Engineer: The target is the sortase-like acyltransferase from *Desulfitobacterium dehalogenans*, perhaps only one domain of it: MRWEFGRYTINTDKSLISADRVKEFLSDSYWARDRSKELIEKTIENSFCYGVYHEEELVGFARVVTDYSTIVWISDVYIDRIHREKGLGKKIIACILETPEFKNVRSALVTRDAHGLYEQFGFESVESIFMVRKPTE
The binder is a nanobody, and this is the starting design: QVQLQESGGGLVQAGGSLRLSCAASGTVFNFAVEGWYRQAPGKQREWVAGIMEGDILMYADFVKGRFTISRDNAKNTVFLQMNSLKPEDTAVYYCNRRKKLGYDPNAPWGKGTQVTVSS

Predicted starting complex, target first:
């Protein structure tokens, strides 16, 4: 699946996504800064992925974990700092929500500081039902 | 309610061009997704091209740069410029325009416009 706007493209072809480049992106995040390249490769392999390209350069990323039926878990949404404030975050969320494989499936995510972005697409904060178990070791 | 009217179809020889229009009337609002679909005899309706959020363009692989979707906000009209037409492009072309992203079973369809490409 491919979307175009201005000089940007969003593409779901995982063969175009460099794990090294994704690691650079996630190293700048508060949620995944210490994620190993090996783990990143596994997450890309087992997820529905979105690359944001400026011409041919990967400048953003998002990842969806889904069973295509009951849940779409949006994760690792990141735009390279020099490409921010151009609406790319909104564009990638719109593309996720319009992906034919799961566009009628419940979407969920966690965010520390991007509530305003997701609320524009009908996401709502929910309280007191989310449970987390940290892995051992 | 929103009503959609497609126009601009017709008979054209292979290699020719047509420009389809989809005008909206009635209760007018900003559409989150606007798109063109087609249905050939004996086939399922298939997606051709779309606009999301007013400026994100998408095309089916079979388009291969031959078609261009565009929008005139002042006229609340979406266009499909079809160039280098082939006999396999023969179909009824429909527009669909939705207020929200994702599934919308109540999103209006137009009645369609026939495109016939002769060899």
């Amino acid at each position: 699946m491919r979307w175009e706007f201005g000089r940007y493209t969003i593409n779901t072809d995982k063969s175009l996504i460099s794990a090294d480049r994704v690691k650079e992106f996630l190293s700048d995040s508060y949620w995944a800064r210490d994620r190993s390249k090996e783990l990143i490769e596994k997450t890309i392999e087992n997820s529905f992925c979105y690359g944001v390209y400026h011409e041919e350069e990967l400048v953003g990323f998002a990842r969806v974990v889904t069973d295509y039926s009951t849940i779409v878990w949006i994760s690792d949404v990141y735009i390279d700092r020099i490409h921010r404030e151009k609406g790319l975050g909104k564009k990638i969320i719109a593309c996720i929500l319009e992906t034919p494989e799961f566009k009628n499936v419940r979407s969920a995510l966690v965010t520390r500081d991007a509530h305003g972005l997701y609320e524009q697409f009908g996401f709502e904060s929910v309280e007191s039902i989310f449970m987390v178990r940290k892995p051992t070791e | 309610q929103v009503q959609l009217q497609e126009s601009g179809g017709g008979l054209v020889q292979a290699g020719g061009s047509l420009r389809l229009s989809c005008a909206a009337s009635g209760t007018v609002f900003n559409f989150a997704v606007e798109g063109w679909y087609r249905q050939a005899p004996g086939k399922q309706r298939e997606w051709v091209a779309g606009i999301m959020e007013g400026d994100i363009l998408m095309y089916a692989d079979f388009v291969k740069g031959r078609f261009t979707i565009s929008r005139d906000n002042a006229k609340n009209t979406v266009f499909l410029q079809m160039n280098s037409l082939k006999p396999e492009d023969t179909a009824v072309y429909y527009c669909n325009r939705r207020k929200k992203l994702g599934y919308d079973p109540n999103a209006p369809w137009g009645k369609g416009t026939q495109v016939t490409v002769s060899s």
How does it sit?

Analyst: Every structure and every outcome here, better, worse or unchanged, is a computed estimate, not a measurement. Binder numbers simply count along the chain, not by an antibody scheme. In the model, the nanobody covers a target strand (R2 to F5), a helix (K90 to E98) and nearby loops. From CDR2, I56 packs on target W3, F5 and K91, M58 packs on W3, M52 lies against A94, C95 and E98, D55 forms a salt bridge with K91, and the backbone of L57 hydrogen-bonds to that of E4. From CDR3, L101 packs on A94, E98 and F121, R98 pairs with E98 but sits near the like-charged K103, the backbone of G102 hydrogen-bonds to E98, and Y103 packs on N104. V33 in CDR1 touches E98, and framework W47 touches M1. Each round edits the best design so far, and only a predicted improvement replaces it.

Engineer: Take I56N first. Does that variant bind more tightly or more loosely than the starting design?

Analyst: More loosely, by prediction, so the start stands. I56 fills a greasy spot between W3, F5 and the side chain of K91. With N56 the model finds no placement it trusts. Asparagine is polar, and probably a poor replacement for isoleucine against two aromatic rings.

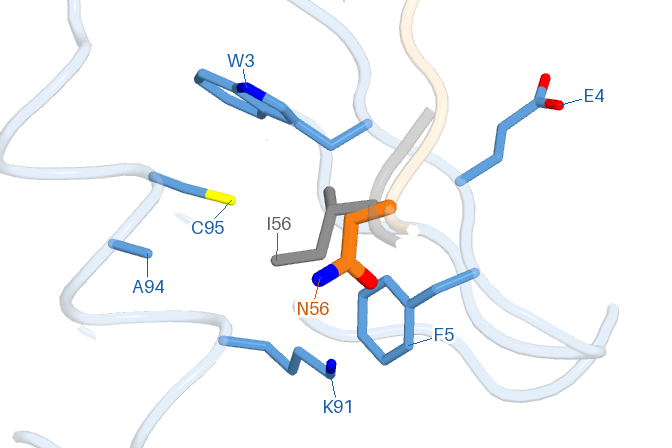
I56N, with the old side chain in gray, the new one in orange and target residues including W3, F5 and K91 in blue. These views use one predicted model apiece and draw its polar contacts as dashes; the text counts only contacts that most of the models share.

Engineer: Next, Y59I/R98K/Y103R. Is affinity expected to increase?

Analyst: No, no real change is expected, and the start is kept. K98 does what R98 did, pairing with the target's E98 while sitting near K103. R103 still packs on N104, as Y103 did. Y59 only grazed E4, and I59 has no steady contact. One new drawback is binder K64 coming near the target's R2, positive against positive. The likely reason for the tie is that the main contacts survive.

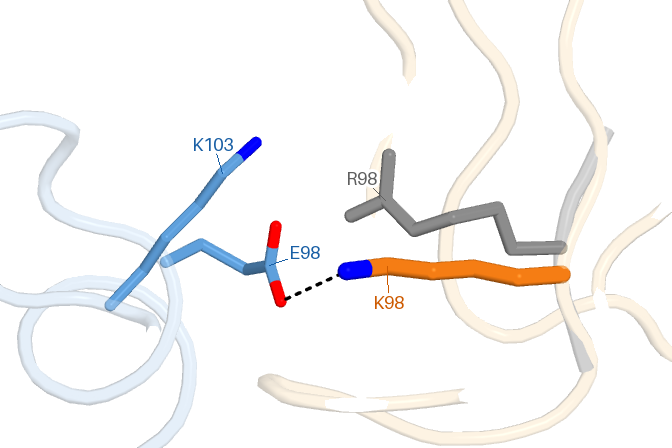
R98K beside target residues E98 and K103.

Engineer: What happens to affinity when L101W goes in alone?

Analyst: It falls, according to the prediction, and the edit is dropped. L101 rests on A94, E98 and F121, but the model gives W101 no dependable position. Tryptophan is much bulkier than leucine, so this version of the interface may not have room for it.

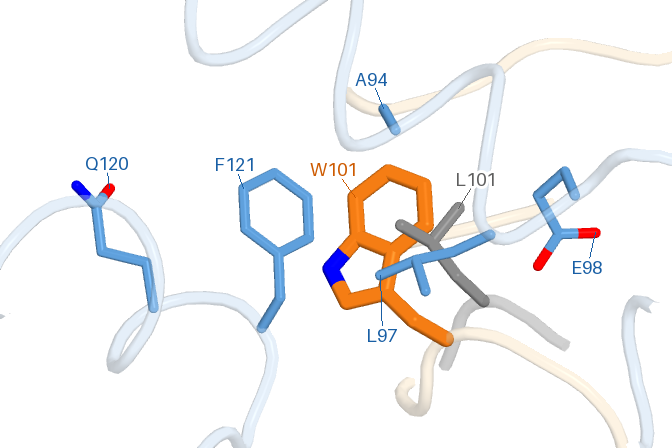
L101W near target residues A94, L97, E98, Q120 and F121.

Engineer: I56A/M58L/L101G: good idea or bad idea for binding?

Analyst: Bad idea; predicted binding drops a long way, and the start remains. Three side chains that pack on the target are cut down or reshaped at once, and none of the replacements is placed with confidence. Lost greasy surface is the probable cause, though the round can't say which edit costs most.

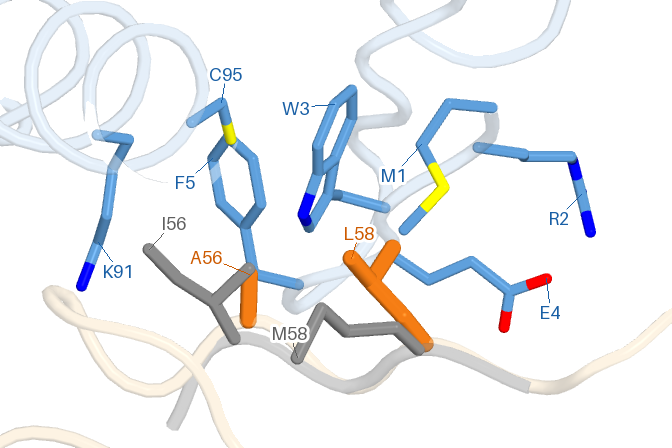
I56A and M58L, laid onto the earlier design's pose, near target residues including M1, W3, F5 and K91.

Engineer: With M58P, is binding tightened or loosened?

Analyst: Loosened, and by a large margin in the predictions, so M58 stays. This is a single edit, so the loss belongs to it. M58 lies on W3, while P58 gets no reliable pose. Proline is rigid and can't offer its backbone NH for a hydrogen bond, which may disturb this stretch of CDR2 right beside L57.

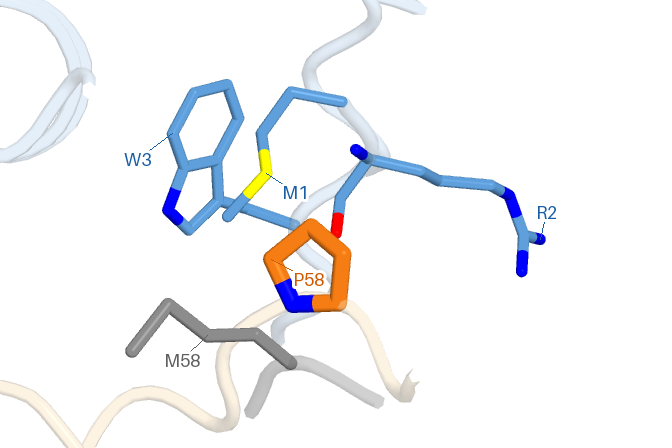
M58P, laid onto the earlier design's pose, near target residues M1, R2 and W3.

Engineer: Now D55E/L57A/L101F. Tighter or looser than the best design so far?

Analyst: Neither; it is predicted to bind about as well, and the start is kept. E55 holds the salt bridge with K91 and packs on it too. A57 keeps the backbone pairing with E4, which doesn't depend on the side chain. F101 covers A94, E98 and F121 and also reaches L97. Each swap seems to preserve the old role, which would explain the tie.

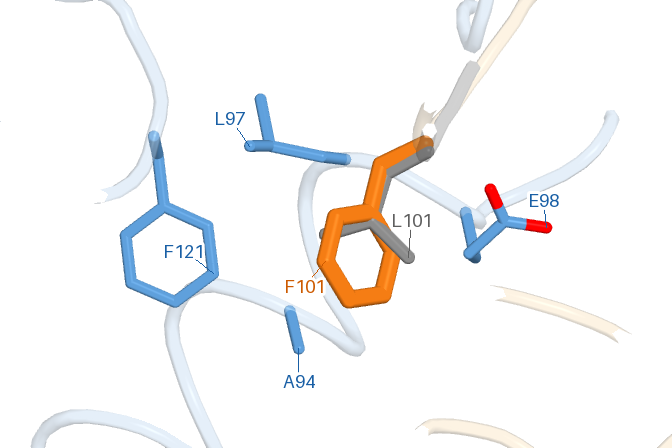
L101F against target residues A94, L97, E98 and F121.

Engineer: Is M58F expected to increase affinity?

Analyst: Yes, an increase is expected, and F58 is carried forward. M58 touched only W3; F58 packs on both M1 and W3. Framework W47 also gains contacts with E98 and P100. The flat aromatic ring probably suits the greasy, partly aromatic surface here, and as a lone edit it earns the credit.

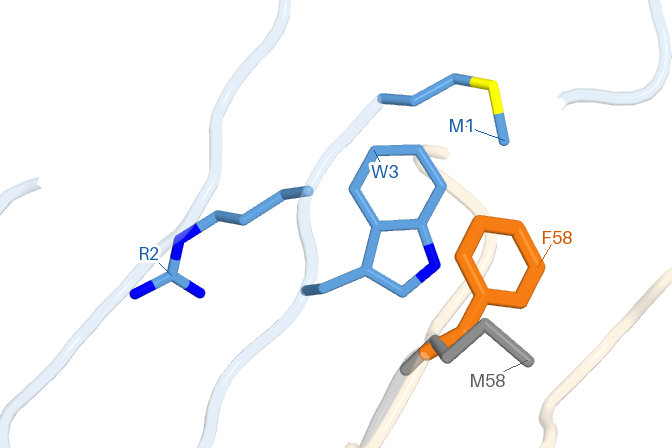
M58F near target residues M1, R2 and W3.

Engineer: On that F58 design, what do I56T/Y59T/G102S do to affinity?

Analyst: Affinity falls sharply in the predictions, and all three are discarded. I56 had been packing on W3, F5 and K91, and G102's backbone had been bonded to E98; neither T56 nor S102 is placed with confidence. Y59 only brushed R2, so it had less to lose. A smaller, more polar residue at 56 is a plausible culprit, but the edits aren't separated.

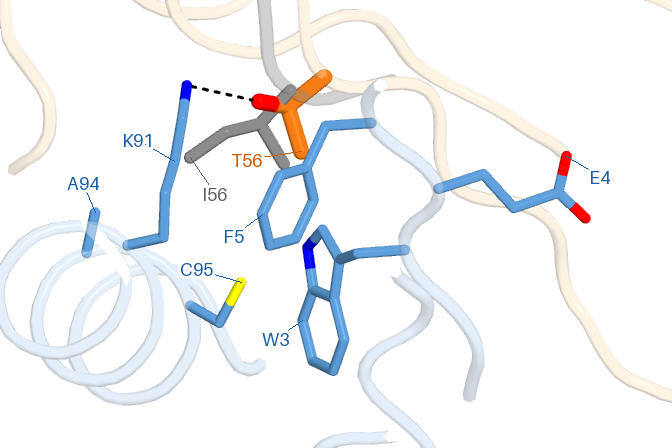
I56T near target residues W3, E4, F5, K91, A94 and C95.

Engineer: F31Y/Y59H/L101W brings tryptophan back to 101. Good idea or bad idea?

Analyst: Good idea; predicted affinity rises, and all three edits are kept. W101 now has a confident pose on A94, L97, E98 and F121, the same residues L101 was touching. Y31 has no steady contact, and H59 just brushes R2 as Y59 did. Binder E53 gains a salt bridge with K90. L101W looked worse on the starting design, so its effect seems to depend on F58 or on its two companions. The contacts don't settle which.

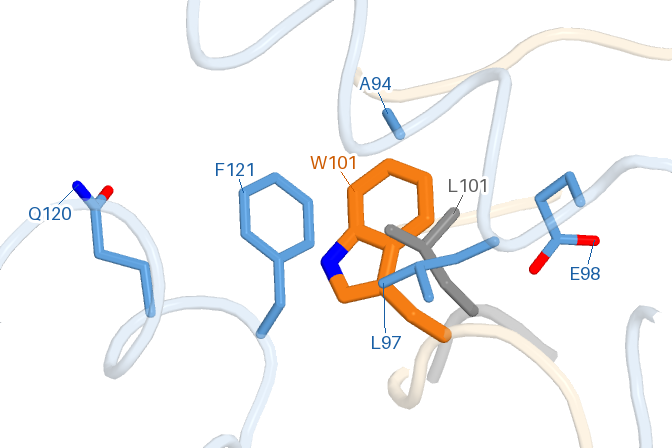
L101W near target residues A94, L97, E98, Q120 and F121.

Engineer: With V33T/D55G/L57I, is binding tightened or loosened?

Analyst: Loosened, and heavily, by the computed ranking, so none is kept. G55 has no charge to pair with K91 and only brushes E4 and F5. T33 hardly reaches E98, where V33 packed. I57 keeps the backbone pairing with E4 and even packs on it. W47 loses P100 and M52 loses W3. The missing charge at 55 probably contributes, but the blame is shared.

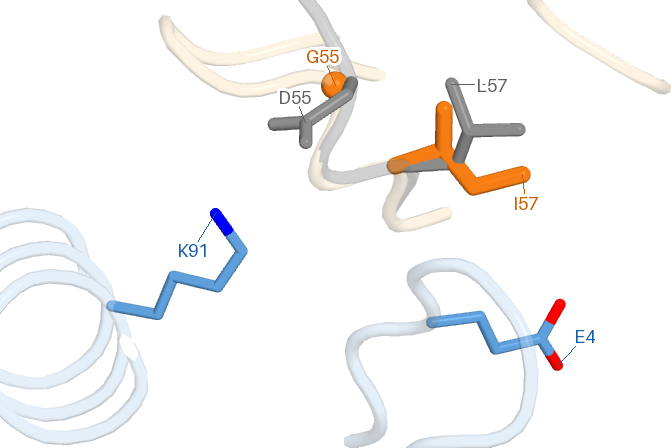
L57I and D55G near target residues E4 and K91.

Engineer: L57Y/W101D: more tightly or more loosely than the best design so far?

Analyst: More loosely, the predictions say, and W101 and L57 stay. Y57 keeps the backbone pairing with E4. D101 loses everything W101 had on A94, L97, E98 and F121, and Y103 comes away from N104. A small negative residue is likely a poor fit for a greasy patch that also holds the negative E98.

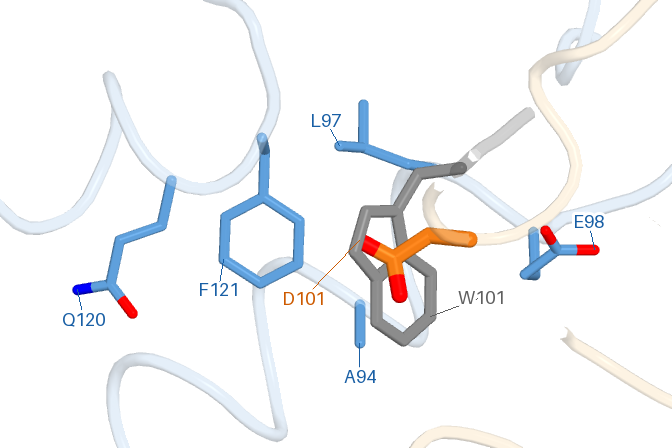
W101D near target residues A94, L97, E98, Q120 and F121.

Engineer: Is D55N/I56F/W101L expected to raise affinity?

Analyst: No; a decrease is expected, and the set is rejected. This happens despite some gains: F56 spreads over W3, E4, F5, I10, K91 and C95, and the side chain of D61 hydrogen-bonds to the backbone of M1. Against that, N55 has no charge to hold K91, M52 leaves A94 and C95, and W47 leaves P100. L101 touches the same residues as W101. More contact at 56 evidently doesn't make up for the rest.

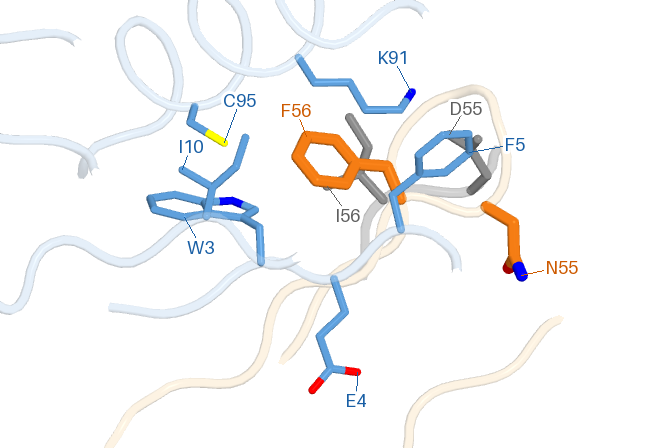
I56F and D55N near target residues W3, E4, F5, I10, K91 and C95.

Engineer: What happens to affinity with F58M/W101L/Y103P?

Analyst: It falls steeply, as modelled, and the best design so far is unchanged. The contacts at the edited positions look healthy: M58 still packs on M1 and W3, L101 still covers W101's patch, and P103 packs on K103 as well as N104. The losses lie elsewhere, in W47 with P100, M52 with W3, and E53's salt bridge with K90. Swapping two aromatic rings for smaller side chains may weaken the packing, but the contacts only partly explain so large a drop.

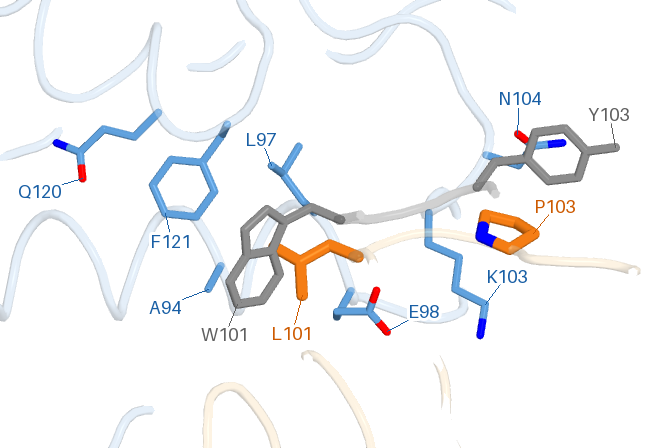
W101L and Y103P near target residues including A94, E98, K103, N104 and F121.

Engineer: D55N/F58M/W101P: good or bad for binding?

Analyst: Bad; the predicted loss is large, and nothing carries over. N55 gives up the salt bridge with K91. P101 keeps A94, E98 and F121 but misses L97, while M58 holds M1 and W3. W47 and M52 again lose P100 and W3. Lost charge and lost aromatic surface may add up here, with no way to divide the cost.

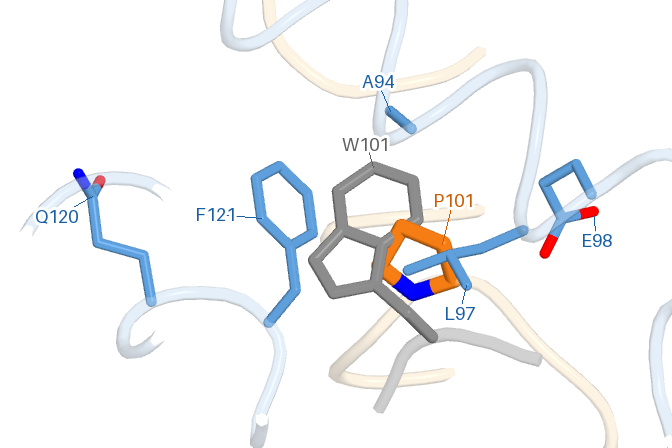
W101P near target residues A94, L97, E98, Q120 and F121.

Engineer: And I56F/F58M/W101L, which leaves D55 alone?

Analyst: Loosened, again by a wide margin in the predictions, so I56, F58 and W101 remain. None of the three new side chains gets a trustworthy position, F56 included, although it was placed well alongside N55. Three packing residues change together, and the contacts don't show which one upsets the fit.

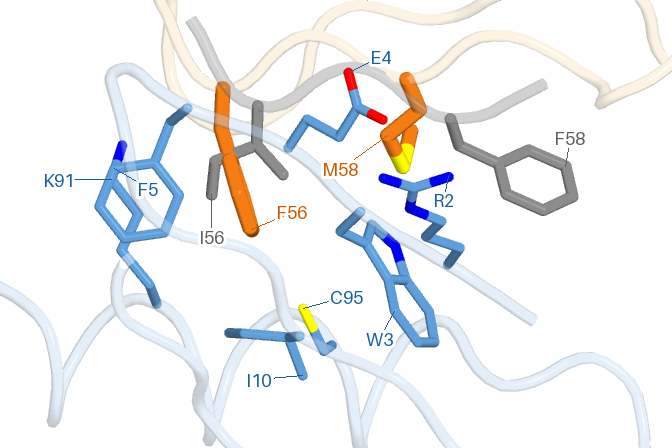
I56F and F58M near target residues including R2, W3, F5, I10 and K91.

Engineer: V28I/F29S is in CDR1. Does it bind more tightly or more loosely?

Analyst: Neither; predicted binding is about the same, and the pair isn't adopted. V28 and F29 have no steady contact with the target, and nor do I28 and S29. Changes this far from the interface would be expected to matter little.

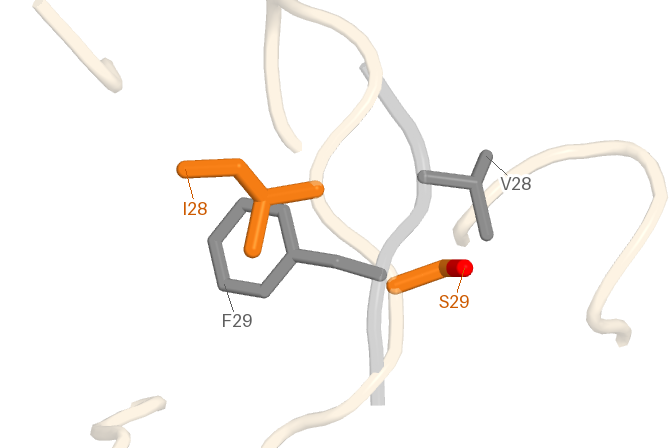
V28I and F29S, with no target residue close enough to be drawn.

Engineer: Is F29S/R98S expected to increase affinity?

Analyst: Yes, an increase is expected, and both edits are kept. R98 paired with E98 but sat near the positive K103; S98 makes no steady contact, so both the attraction and the repulsion go. D55 also loses its salt bridge with K91, while the backbone of G54 gains a hydrogen bond to K91. Relief from the like charge is a possible reason. F29S was in the pair that made no difference a round ago, which points towards R98S without proving it.

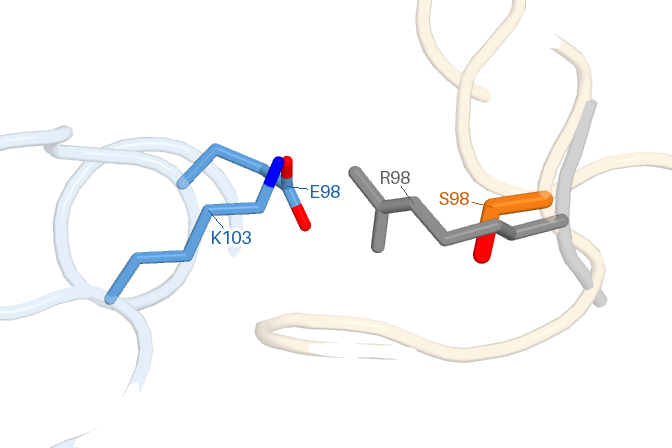
R98S near target residues E98 and K103.

Engineer: What does G102E/Y103N do to affinity?

Analyst: It drops far, in the predictions, and G102 and Y103 stay. G102's backbone was bonded to E98 and Y103 was packing on N104; neither replacement is placed with confidence. E102 would put a negative side chain near the negative E98, a likely problem, though N103 may share the blame.

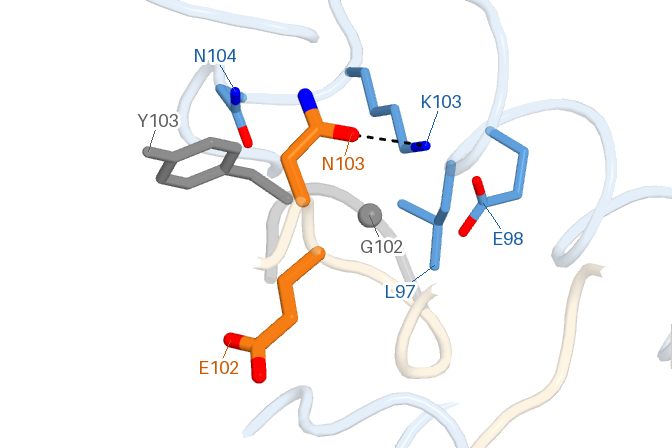
Y103N and G102E near target residues L97, E98, K103 and N104.

Engineer: Where does that leave the best design overall?

Analyst: It is the F29S/R98S variant, which also carries M58F and F31Y/Y59H/L101W. It is predicted to be far better than the start, with a confident interface: QVQLQESGGGLVQAGGSLRLSCAASGTVSNYAVEGWYRQAPGKQREWVAGIMEGDILFHADFVKGRFTISRDNAKNTVFLQMNSLKPEDTAVYYCNRSKKWGYDPNAPWGKGTQVTVSS

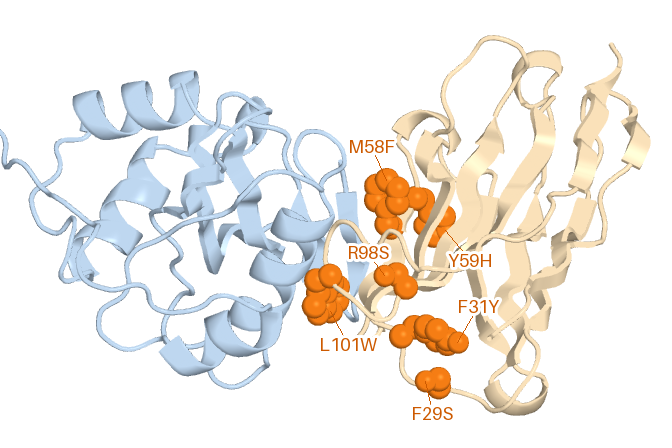
The whole final complex, target in pale blue and binder in pale orange, with side chains that differ from the start as orange spheres.

Engineer: So what does this target want from a binder?

Analyst: The predictions favor a greasy, partly aromatic CDR2 and CDR3 laid over the strand and helix. At 56, keep isoleucine against W3, F5 and K91: asparagine alone is worse, and every set with alanine, threonine or phenylalanine there loses too. At 58, phenylalanine on M1 and W3 is the clearest gain, and proline the clearest thing to avoid. At 101, use a broad greasy side chain over A94, L97, E98 and F121. Tryptophan is in the best design but failed on the starting one, so it needs the right surroundings; sets with glycine, aspartate or proline there all lose.

At 57, the backbone bond to E4 survives every side chain tried, so the side chain seems to matter less. At 55, an acid is the safer choice near K91, since the sets with glycine or asparagine do worse, yet the best design no longer shows that salt bridge. At 98, a positive charge isn't required, and serine appears in the best design. Keep G102, whose backbone meets E98, because both sets that change it fall far. At 103, tyrosine on N104 is the safe choice; arginine was tolerated, while the sets with proline or asparagine lost heavily. Many of these edits came in groups, so single-edit tests would be the way to firm up the shared lessons, and binding itself remains to be measured.